A tryptophan on a short helical stretch is the landmark of this site on the bleomycin resistance protein from Hyellaceae. Beside it lie strands bearing hydrophobic side chains and a tail that mixes isoleucines with acidic residues. The binder is an 84-residue helical minibinder. All structures and binding effects described here come from a model, and experiments might show otherwise.

Target sequence: MNLNFKGTRLLVCNYEACLEFYQKMLGFELIYQDSNGEEADLKMGDTRLNLIKRQSMAAIIGSPKKLPSENDPDNVALIFTTQNLDQTYDALKKMNVTFITQPTYRPQWGIKTIYLRDPDGNLIGIYELADEIAI

Starting binder: DDDDDDDEIFEIGIRIIRKILRIVRKALAFFSDEPRVVKIAKKALKKKFNKDVKENGYDNKNVEKIKDRAIELLEKLLEKLMKQ

Computed backbone of the complex, before any changes:
């Protein structure tokens, strides 16, 4: 079997808000948006992220799926790293981002984390390497 | 005597290395090409080793040599973990 993993596609309800979030707030580069504004291809470094309107994807696969509700458990997290988590937290806070946590040290992982949600409620983690290991 | 203490002191280093590697393996899932991981790990070994040797009452002329040997081992193991 010869597969190549090319990226992740988010099936979004709030397409315009999600595009603004990933492009303008998180700094993805917009590579391509279709003429109808229903799909966008984004890039950060070597990583690709695609956004598509959920209804457009449902039509493609021919099977309308039950939409996630706010009470569904999280299934996926998008993980980013940064060199300065406190600075990132402050910048995103000014942009009215919905945070789950503030910067928190995770001793078992040797990192600091924040968790937040995109406009569709998808889980996002942003990590920084801890300054020291306490043992 | 000193030879018996040397083995016990080195075992302190080994136990600390195991603890450090458990934590660092998690961090390396996201920071595999970050050179600061080696620096932070070596600092943690030095600090904990000095503390544990003092708390166990070892005052052996070979303590610094054994610590350097433990640091070298940790660095070797980290280099293996960090290669692509």
């Amino acid at each position: 079997m010869n597969l190549n993993f090319k990226g992740t596609r988010l099936l979004v309800c709030n397409y315009e808000a999600c595009l603004e979030f990933y492009q303008k707030m998180l700094g993805f580069e917009l590579i391509y948006q279709d003429s109808n504004g229903e799909e966008a291809d984004l890039k950060m470094g070597d990583t690709r992220l695609n956004l598509i309107k959920r209804q457009s994807m449902a039509a493609i696969i021919g099977s309308p799926k039950k939409l996630p509700s706010e009470n569904d458990p999280d299934n996926v997290a998008l993980i980013f790293t940064t060199q300065n988590l406190d600075q990132t937290y402050d910048a995103l806070k000014k942009m009215n981002v919905t945070f789950i946590t503030q910067p928190t040290y995770r001793p078992q992982w040797g990192i600091k984390t924040i968790y937040l949600r995109d406009p569709d409620g998808n889980l996002i983690g942003i990590y920084e390497l801890a300054d020291e290991i306490a043992i | 005597d000193d030879d018996d203490d040397d083995d016990e002191i080195f075992e302190i280093g080994i136990r600390i290395i195991r603890k450090i590697l458990r934590i660092v393996r998690k961090a390396l899932a996201f920071f595999s090409d970050e050179p600061r991981v080696v620096k932070i790990a070596k600092k943690a070994l030095k600090k904990k080793f000095n503390k544990d040797v003092k708390e166990n009452g070892y005052d052996n002329k070979n303590v610094e040599k054994i610590k350097d040997r433990a640091i070298e081992l940790l660095e070797k193991l980290l280099e293996k973990l960090m290669k692509q």

The binder's first helix meets the target's Trp109 through Lys26 and Ala27, and its tail through Ile20 and Ile23. Binder Phe30 and the following loop residue, Phe31, cover the strands, while the second helix runs along target residues Leu129 to Ile135. Below, replacements always belong to the binder, and their contact partners to the target.

## Variant 1

Ala27Val/Phe31Leu/Ile40Phe/Lys48Tyr is predicted to impair binding severely relative to the starting design. Val27 gains packing against Gly110, Ile111 and Leu129, but the backbone hydrogen bond to Trp109 disappears. Leu31 no longer reaches Glu128, Phe40 trades Glu132 for Ala130, and Tyr48 still lies against Ile135. Binder Phe30 also shifts from Ile79 toward Trp109, suggesting a disturbed fit on the strands.

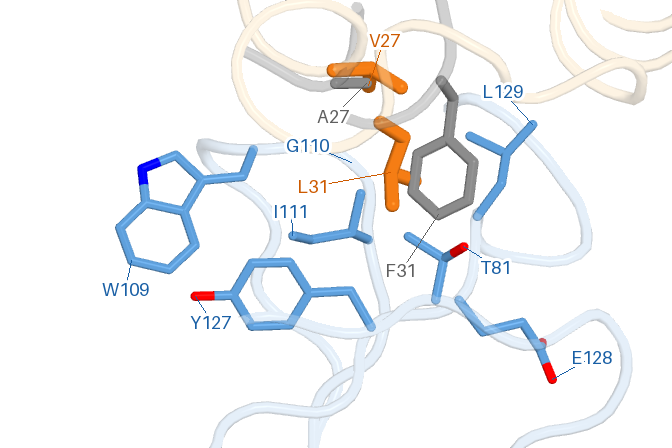
Phe31Leu and Ala27Val near Trp109, Tyr127 and Leu129, with old side chains gray, new ones orange and target residues blue. In every panel, a dashed line is a polar contact in that particular model; the text counts only contacts that most of the models share.

## Variant 2

With Val24Phe/Lys26Ser/Ile40Tyr/Ala41Met, predicted affinity decreases sharply. Phe24 gains a hold on Ile133 and Ser26 still touches Trp109, but Tyr40 loses Glu132 and Ile133, and Met41 finds no steady partner. Binder Arg36 also leaves Leu129 to hydrogen-bond with Gln83. A ring at position 40 may sit poorly against the tail.

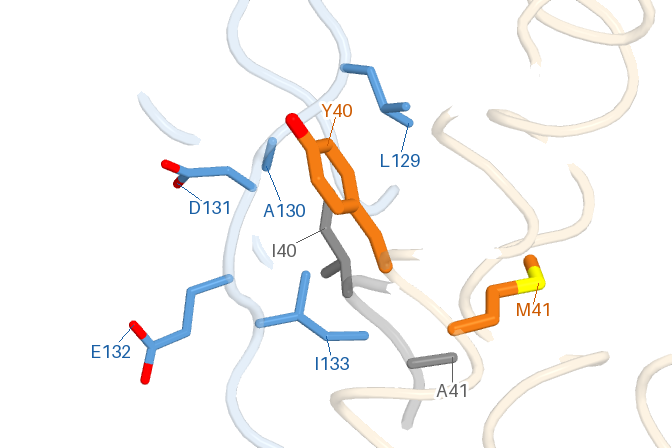
Ile40Tyr and Ala41Met beside target residues Leu129 to Ile133.

## Variant 3

Phe30Trp/Phe31Ile/Ala44Gly leaves predicted affinity about unchanged. Trp30 keeps Ile79 and Tyr127, as another aromatic ring reasonably might. Ile31 loses Ile111 and Gly44 only grazes Ile133, while binder Ile20 picks up Ile133, perhaps in compensation. The starting design is retained.

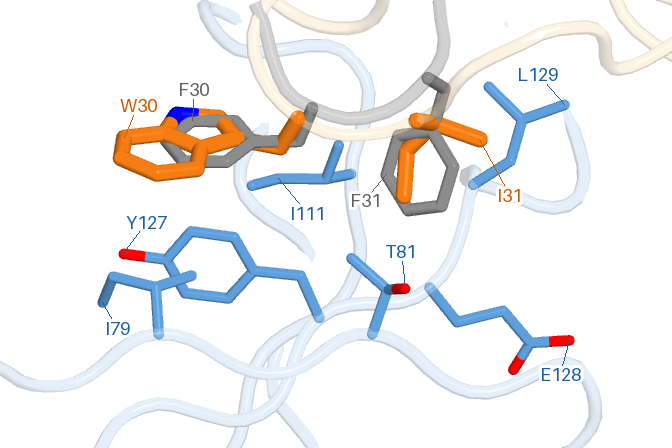
Phe31Ile and Phe30Trp against Ile79, Thr81, Ile111 and Tyr127.

## Variant 4

Ala27Lys/Ile40His/Ala44Arg/Lys48Arg comes out far behind in the prediction, and the model cannot place it reliably. Long, charged side chains replace the alanines that met Trp109 and Ile133, and a polar ring replaces the isoleucine against Leu129. Crowding and the cost of burying charge are plausible causes.

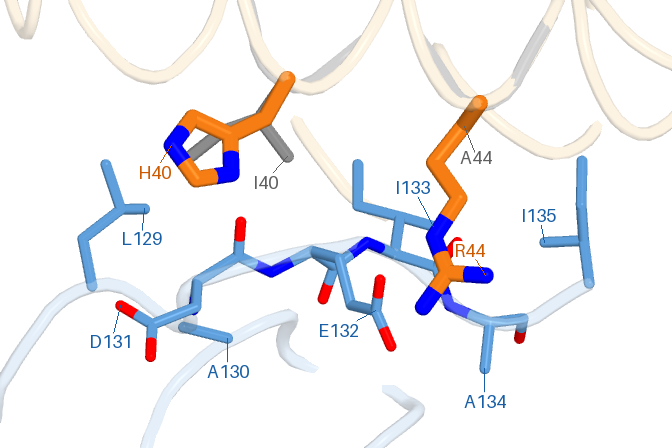
Ile40His and Ala44Arg near Leu129 to Ile135, with the variant laid onto the earlier design's pose.

## Variant 5

Ala27Met/Lys48Arg/Lys65Glu is predicted to improve binding. Position 27 gives up its backbone hydrogen bond to Trp109, but the flexible methionine reaches Gly110, Leu129 and Ile133, linking the strands to the tail. Arg48 keeps the packing on Ile135 and adds a hydrogen bond to its backbone. Position 65, in the third helix, has no steady contact before or after. Either new interaction could explain the gain, and all three replacements enter the best design so far.

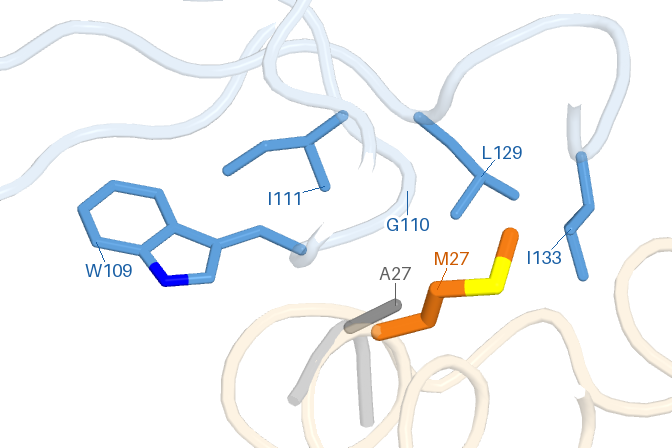
Ala27Met among Trp109, Gly110, Leu129 and Ile133.

## Variant 6

Phe31Leu/Ile40Phe/Lys47Ala/Arg48Pro is predicted to destabilize the complex greatly, leaving no trustworthy binding geometry. The first two replacements recur from variant 1. Lys47 only brushed Glu132, but proline cannot supply the hydrogen bond that Arg48 made to Ile135, and it may distort the second helix.

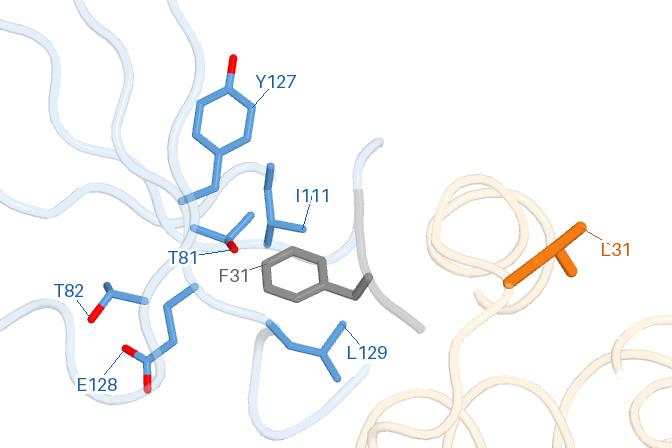
Phe31Leu near Thr81, Ile111 and Tyr127, with the variant superimposed on the earlier pose.

## Variant 7

For Ile16Thr/Met27Leu/Phe31Met/Ala44Arg, predicted affinity decreases steeply and the binder's placement becomes uncertain. Ile16 was only marginally in touch with Ile135. The likelier problems are branching at 27, loss of the ring that covered Ile111 and Tyr127, and a bulky arginine where alanine met Ile133.

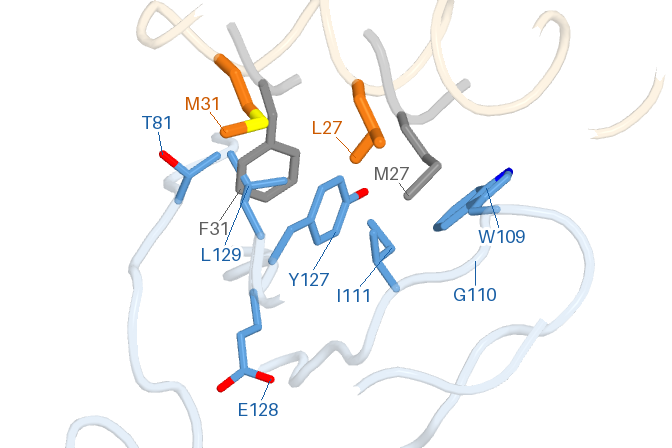
Phe31Met and Met27Leu with Gly110, Ile111, Tyr127 and Leu129.

## Variant 8

Lys26Ile/Val37Ile/Ile40Leu/Lys43Arg comes out ahead in the prediction. Ile26 offers Trp109 a wholly nonpolar surface in place of a charged side chain, and the slightly larger Ile37 stays on Leu129. Leu40 keeps Leu129 and Ile133 while withdrawing from the acidic Asp131 and Glu132, and Arg43 just grazes Asp131. The gain may reflect better matching of nonpolar surfaces, although no replacement is tested alone. This becomes the best design so far.

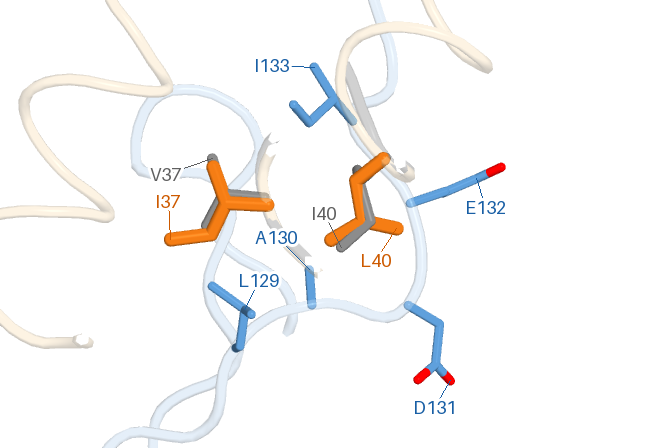
Ile40Leu and Val37Ile alongside target residues Leu129 to Ile133.

## Variant 9

Lys19Arg/Glu64Lys/Leu77Lys makes no appreciable difference to predicted binding. Arg19, in the first helix, now reaches Ile135, whereas positions 64 and 77 in the third helix remain out of steady contact. An extra contact at the rim need not add affinity, and variant 8 stays in place.

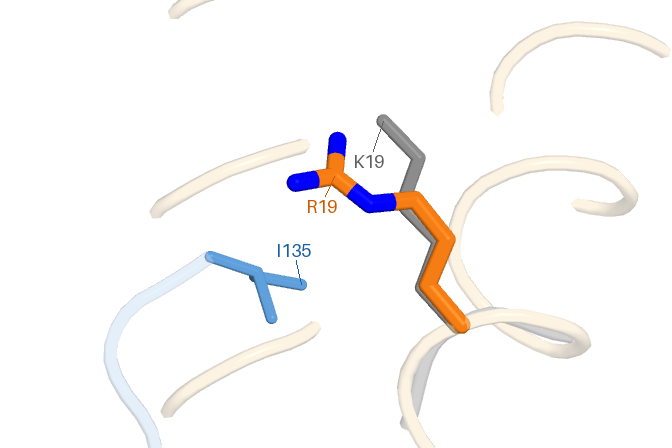
Lys19Arg next to the target's Ile135.

## Variant 10

Val24Lys/Met27Phe/Phe30Ser/Phe31Ile is predicted to impair binding drastically, and no dependable complex emerges. Ile31 was tolerated in variant 3 beside an aromatic residue at 30, but here both rings over the strands are gone. A rigid ring at 27 and a charge at 24, near Ile133, may add to the damage.

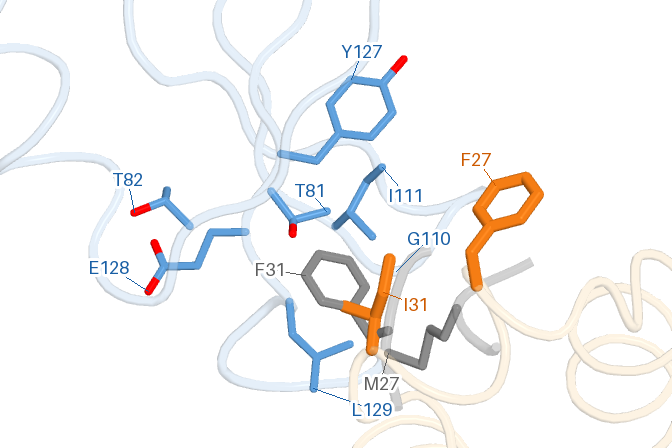
Phe31Ile and Met27Phe near Gly110, Tyr127 and Leu129, with the variant laid onto the earlier pose.

## Variant 11

Ile23Val/Phe31Met/Arg48Val falls far behind in the prediction, without a credible docked arrangement. Valine shortens the side chain that met Ile133, methionine removes the flat ring from the strands, and Val48 cannot donate a side-chain hydrogen bond to Ile135. Weakening several anchors at once probably explains the result.

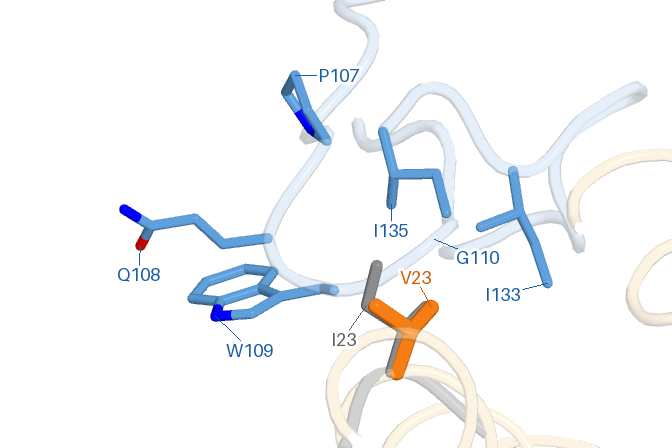
Ile23Val near Trp109, Ile133 and Ile135, with the variant superimposed on the earlier pose.

## Variant 12

Predicted affinity holds roughly steady with Asp5Glu/Met27Gln/Ala29Arg/Phe30Tyr. Gln27, unbranched like methionine, keeps Gly110 and Leu129 and hydrogen-bonds to the Gly110 backbone. That bond may offset its loss of Ile133 and the withdrawal of binder Leu40 from Leu129 and Ile133. Tyr30 preserves the ring's contacts with Ile79 and Tyr127, and positions 5 and 29 have no steady partners. These replacements are not carried forward.

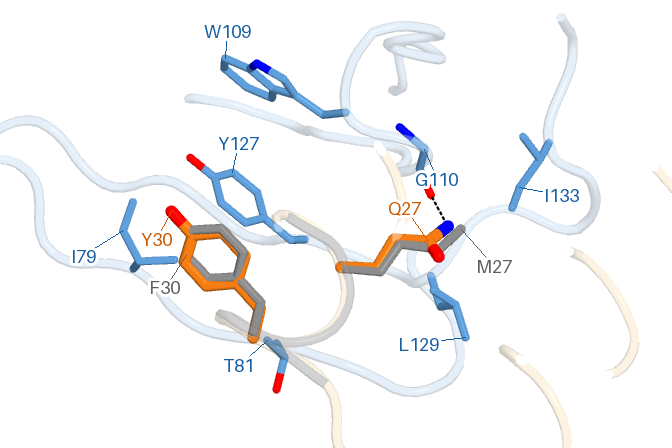
Met27Gln and Phe30Tyr with Ile79, Gly110, Tyr127 and Leu129.

## Variant 13

Ile26Val/Phe31Trp/Arg36Gln/Ala44Gly brings a large decrease in predicted affinity. Val26 and Trp31 keep their predecessors' partners, while Gly44 nearly lets go of Ile133. In the best design so far, Arg36 lies against Leu129 and forms a salt bridge with Asp131. Neutral Gln36 loses the bridge and most of that packing, and binder Ile37 also leaves Leu129, so the second helix appears to loosen.

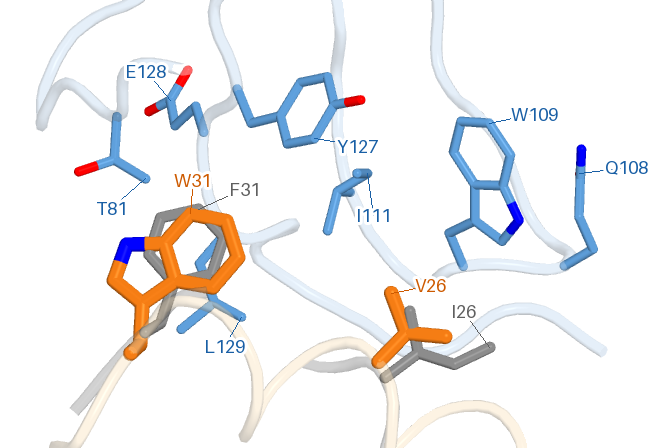
Phe31Trp and Ile26Val against Trp109, Ile111, Tyr127 and Leu129.

## Variant 14

Ile20Val/Phe30Glu/Arg48Phe is predicted to destabilize the complex strongly, and its binding mode is unresolved. Glutamate puts a charge where a ring covered Ile79 and Tyr127, which is probably costly. The other replacements alter the hold on Ile135, shortening residue 20 and removing the hydrogen bond donor at 48.

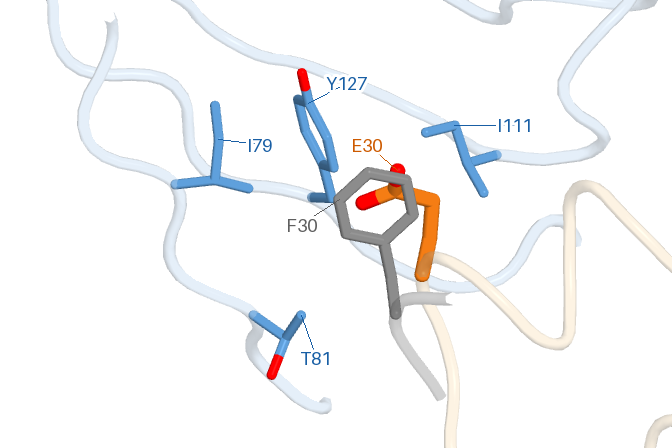
Phe30Glu near Ile79 and Tyr127, with the variant laid onto the earlier pose.

## Variant 15

Ile20Ser/Phe30Asn/Ala44Leu comes out well behind in the prediction, and the model settles on no reliable placement. Small polar residues replace the hydrophobic partners of Ile135, Ile79 and Tyr127. Leu44 may also be too large for the space alanine occupied against Ile133.

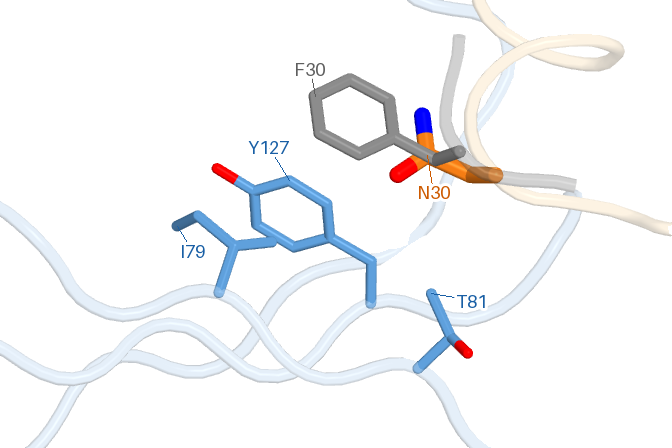
Phe30Asn beside Ile79, Thr81 and Tyr127, with the variant superimposed on the earlier pose.

## Variant 16

Ile23Phe/Phe30Leu/Ala41Ser/Arg43Tyr is predicted to impair binding heavily, with the docking left in doubt. Phe23 may crowd Ile133, and Leu30, though hydrophobic, lacks a flat face for Tyr127. Positions 41 and 43 had only faint contacts, with Ile133 and Asp131 respectively, so they seem less likely causes.

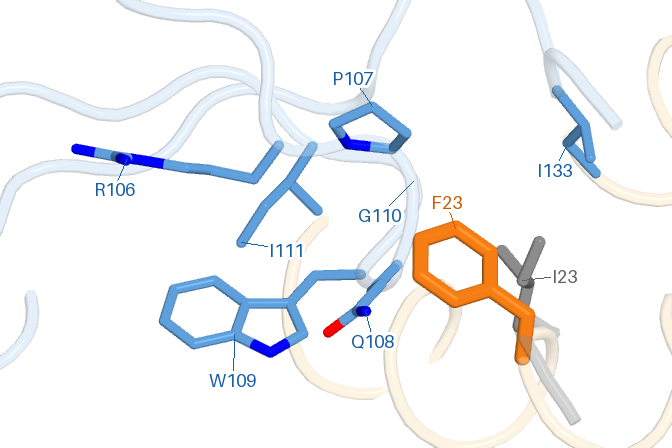
Ile23Phe near Pro107, Trp109 and Ile133, with the variant laid onto the earlier pose.

## Variant 17

With Ile23Gln/Phe30Tyr/Phe31Trp/Arg36Gly, predicted affinity decreases markedly. Both new rings keep the old partners, and Gln23 stays on Ile133 while adding hydrogen bonds to the backbones of Pro107 and Ala134. Gly36, however, loses Leu129 and the Asp131 salt bridge, and binder Ile37 again leaves Leu129. The parallel with variant 13 points to losing Arg36, though both variants also carry Trp31.

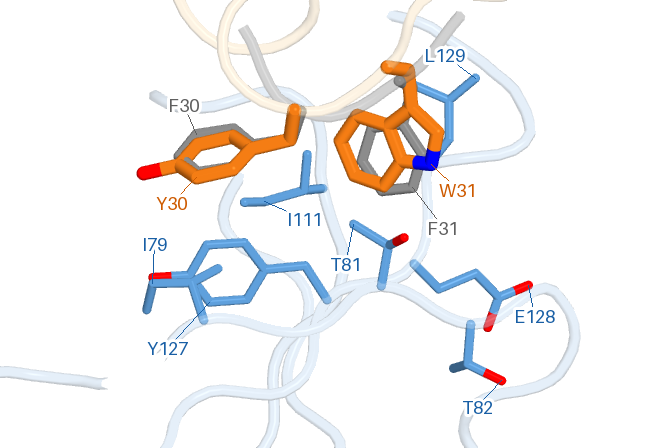
Phe31Trp and Phe30Tyr over Ile79, Thr81, Ile111 and Tyr127.

## What the target asks of a binder

The best design overall is variant 8, which carries Lys26Ile/Ala27Met/Val37Ile/Ile40Leu/Lys43Arg/Lys48Arg/Lys65Glu relative to the start. It is predicted to bind better than the starting design, with a confidently modelled interface.

Final binder: DDDDDDDEIFEIGIRIIRKILRIVRIMLAFFSDEPRIVKLAKRALKKRFNKDVKENGYDNKNVEEIKDRAIELLEKLLEKLMKQ

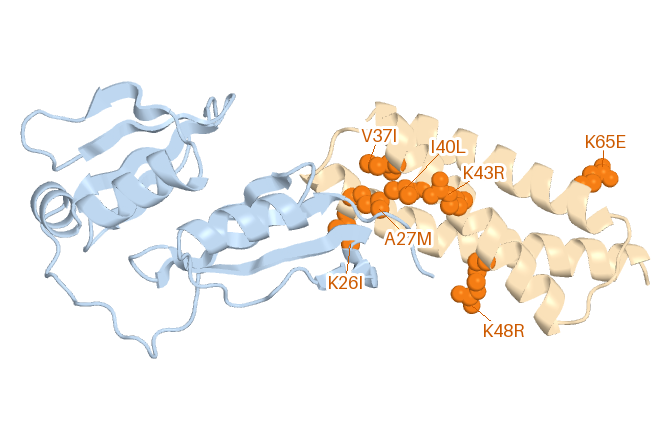
The final complex, with the target pale blue, the binder pale orange and side chains that differ from the start as orange spheres.

Because the replacements come in groups, preferences at single positions are inferences. Over the target's strands, the predictions favor an aromatic residue at binder position 30, against Ile79 and Tyr127, and phenylalanine at 31, although isoleucine there is tolerated in one combination. Position 27 suits a long, unbranched, uncharged side chain reaching Gly110 and Leu129, with methionine in the best design. Isoleucine at 26 covers Trp109.

Along the target's tail, they favor aliphatic residues at binder positions 20, 23, 37 and 40 to meet Leu129, Ile133 and Ile135, with a small residue at 44. Arginines at 36 and 48 combine packing with polar interactions, to Asp131 and the Ile135 backbone respectively.

The predictions argue against rings at 40, bulk at 44, nonaromatic residues at 30, and branched, aromatic or charged residues at 27. They also discourage giving up either arginine, even when new contacts appear elsewhere.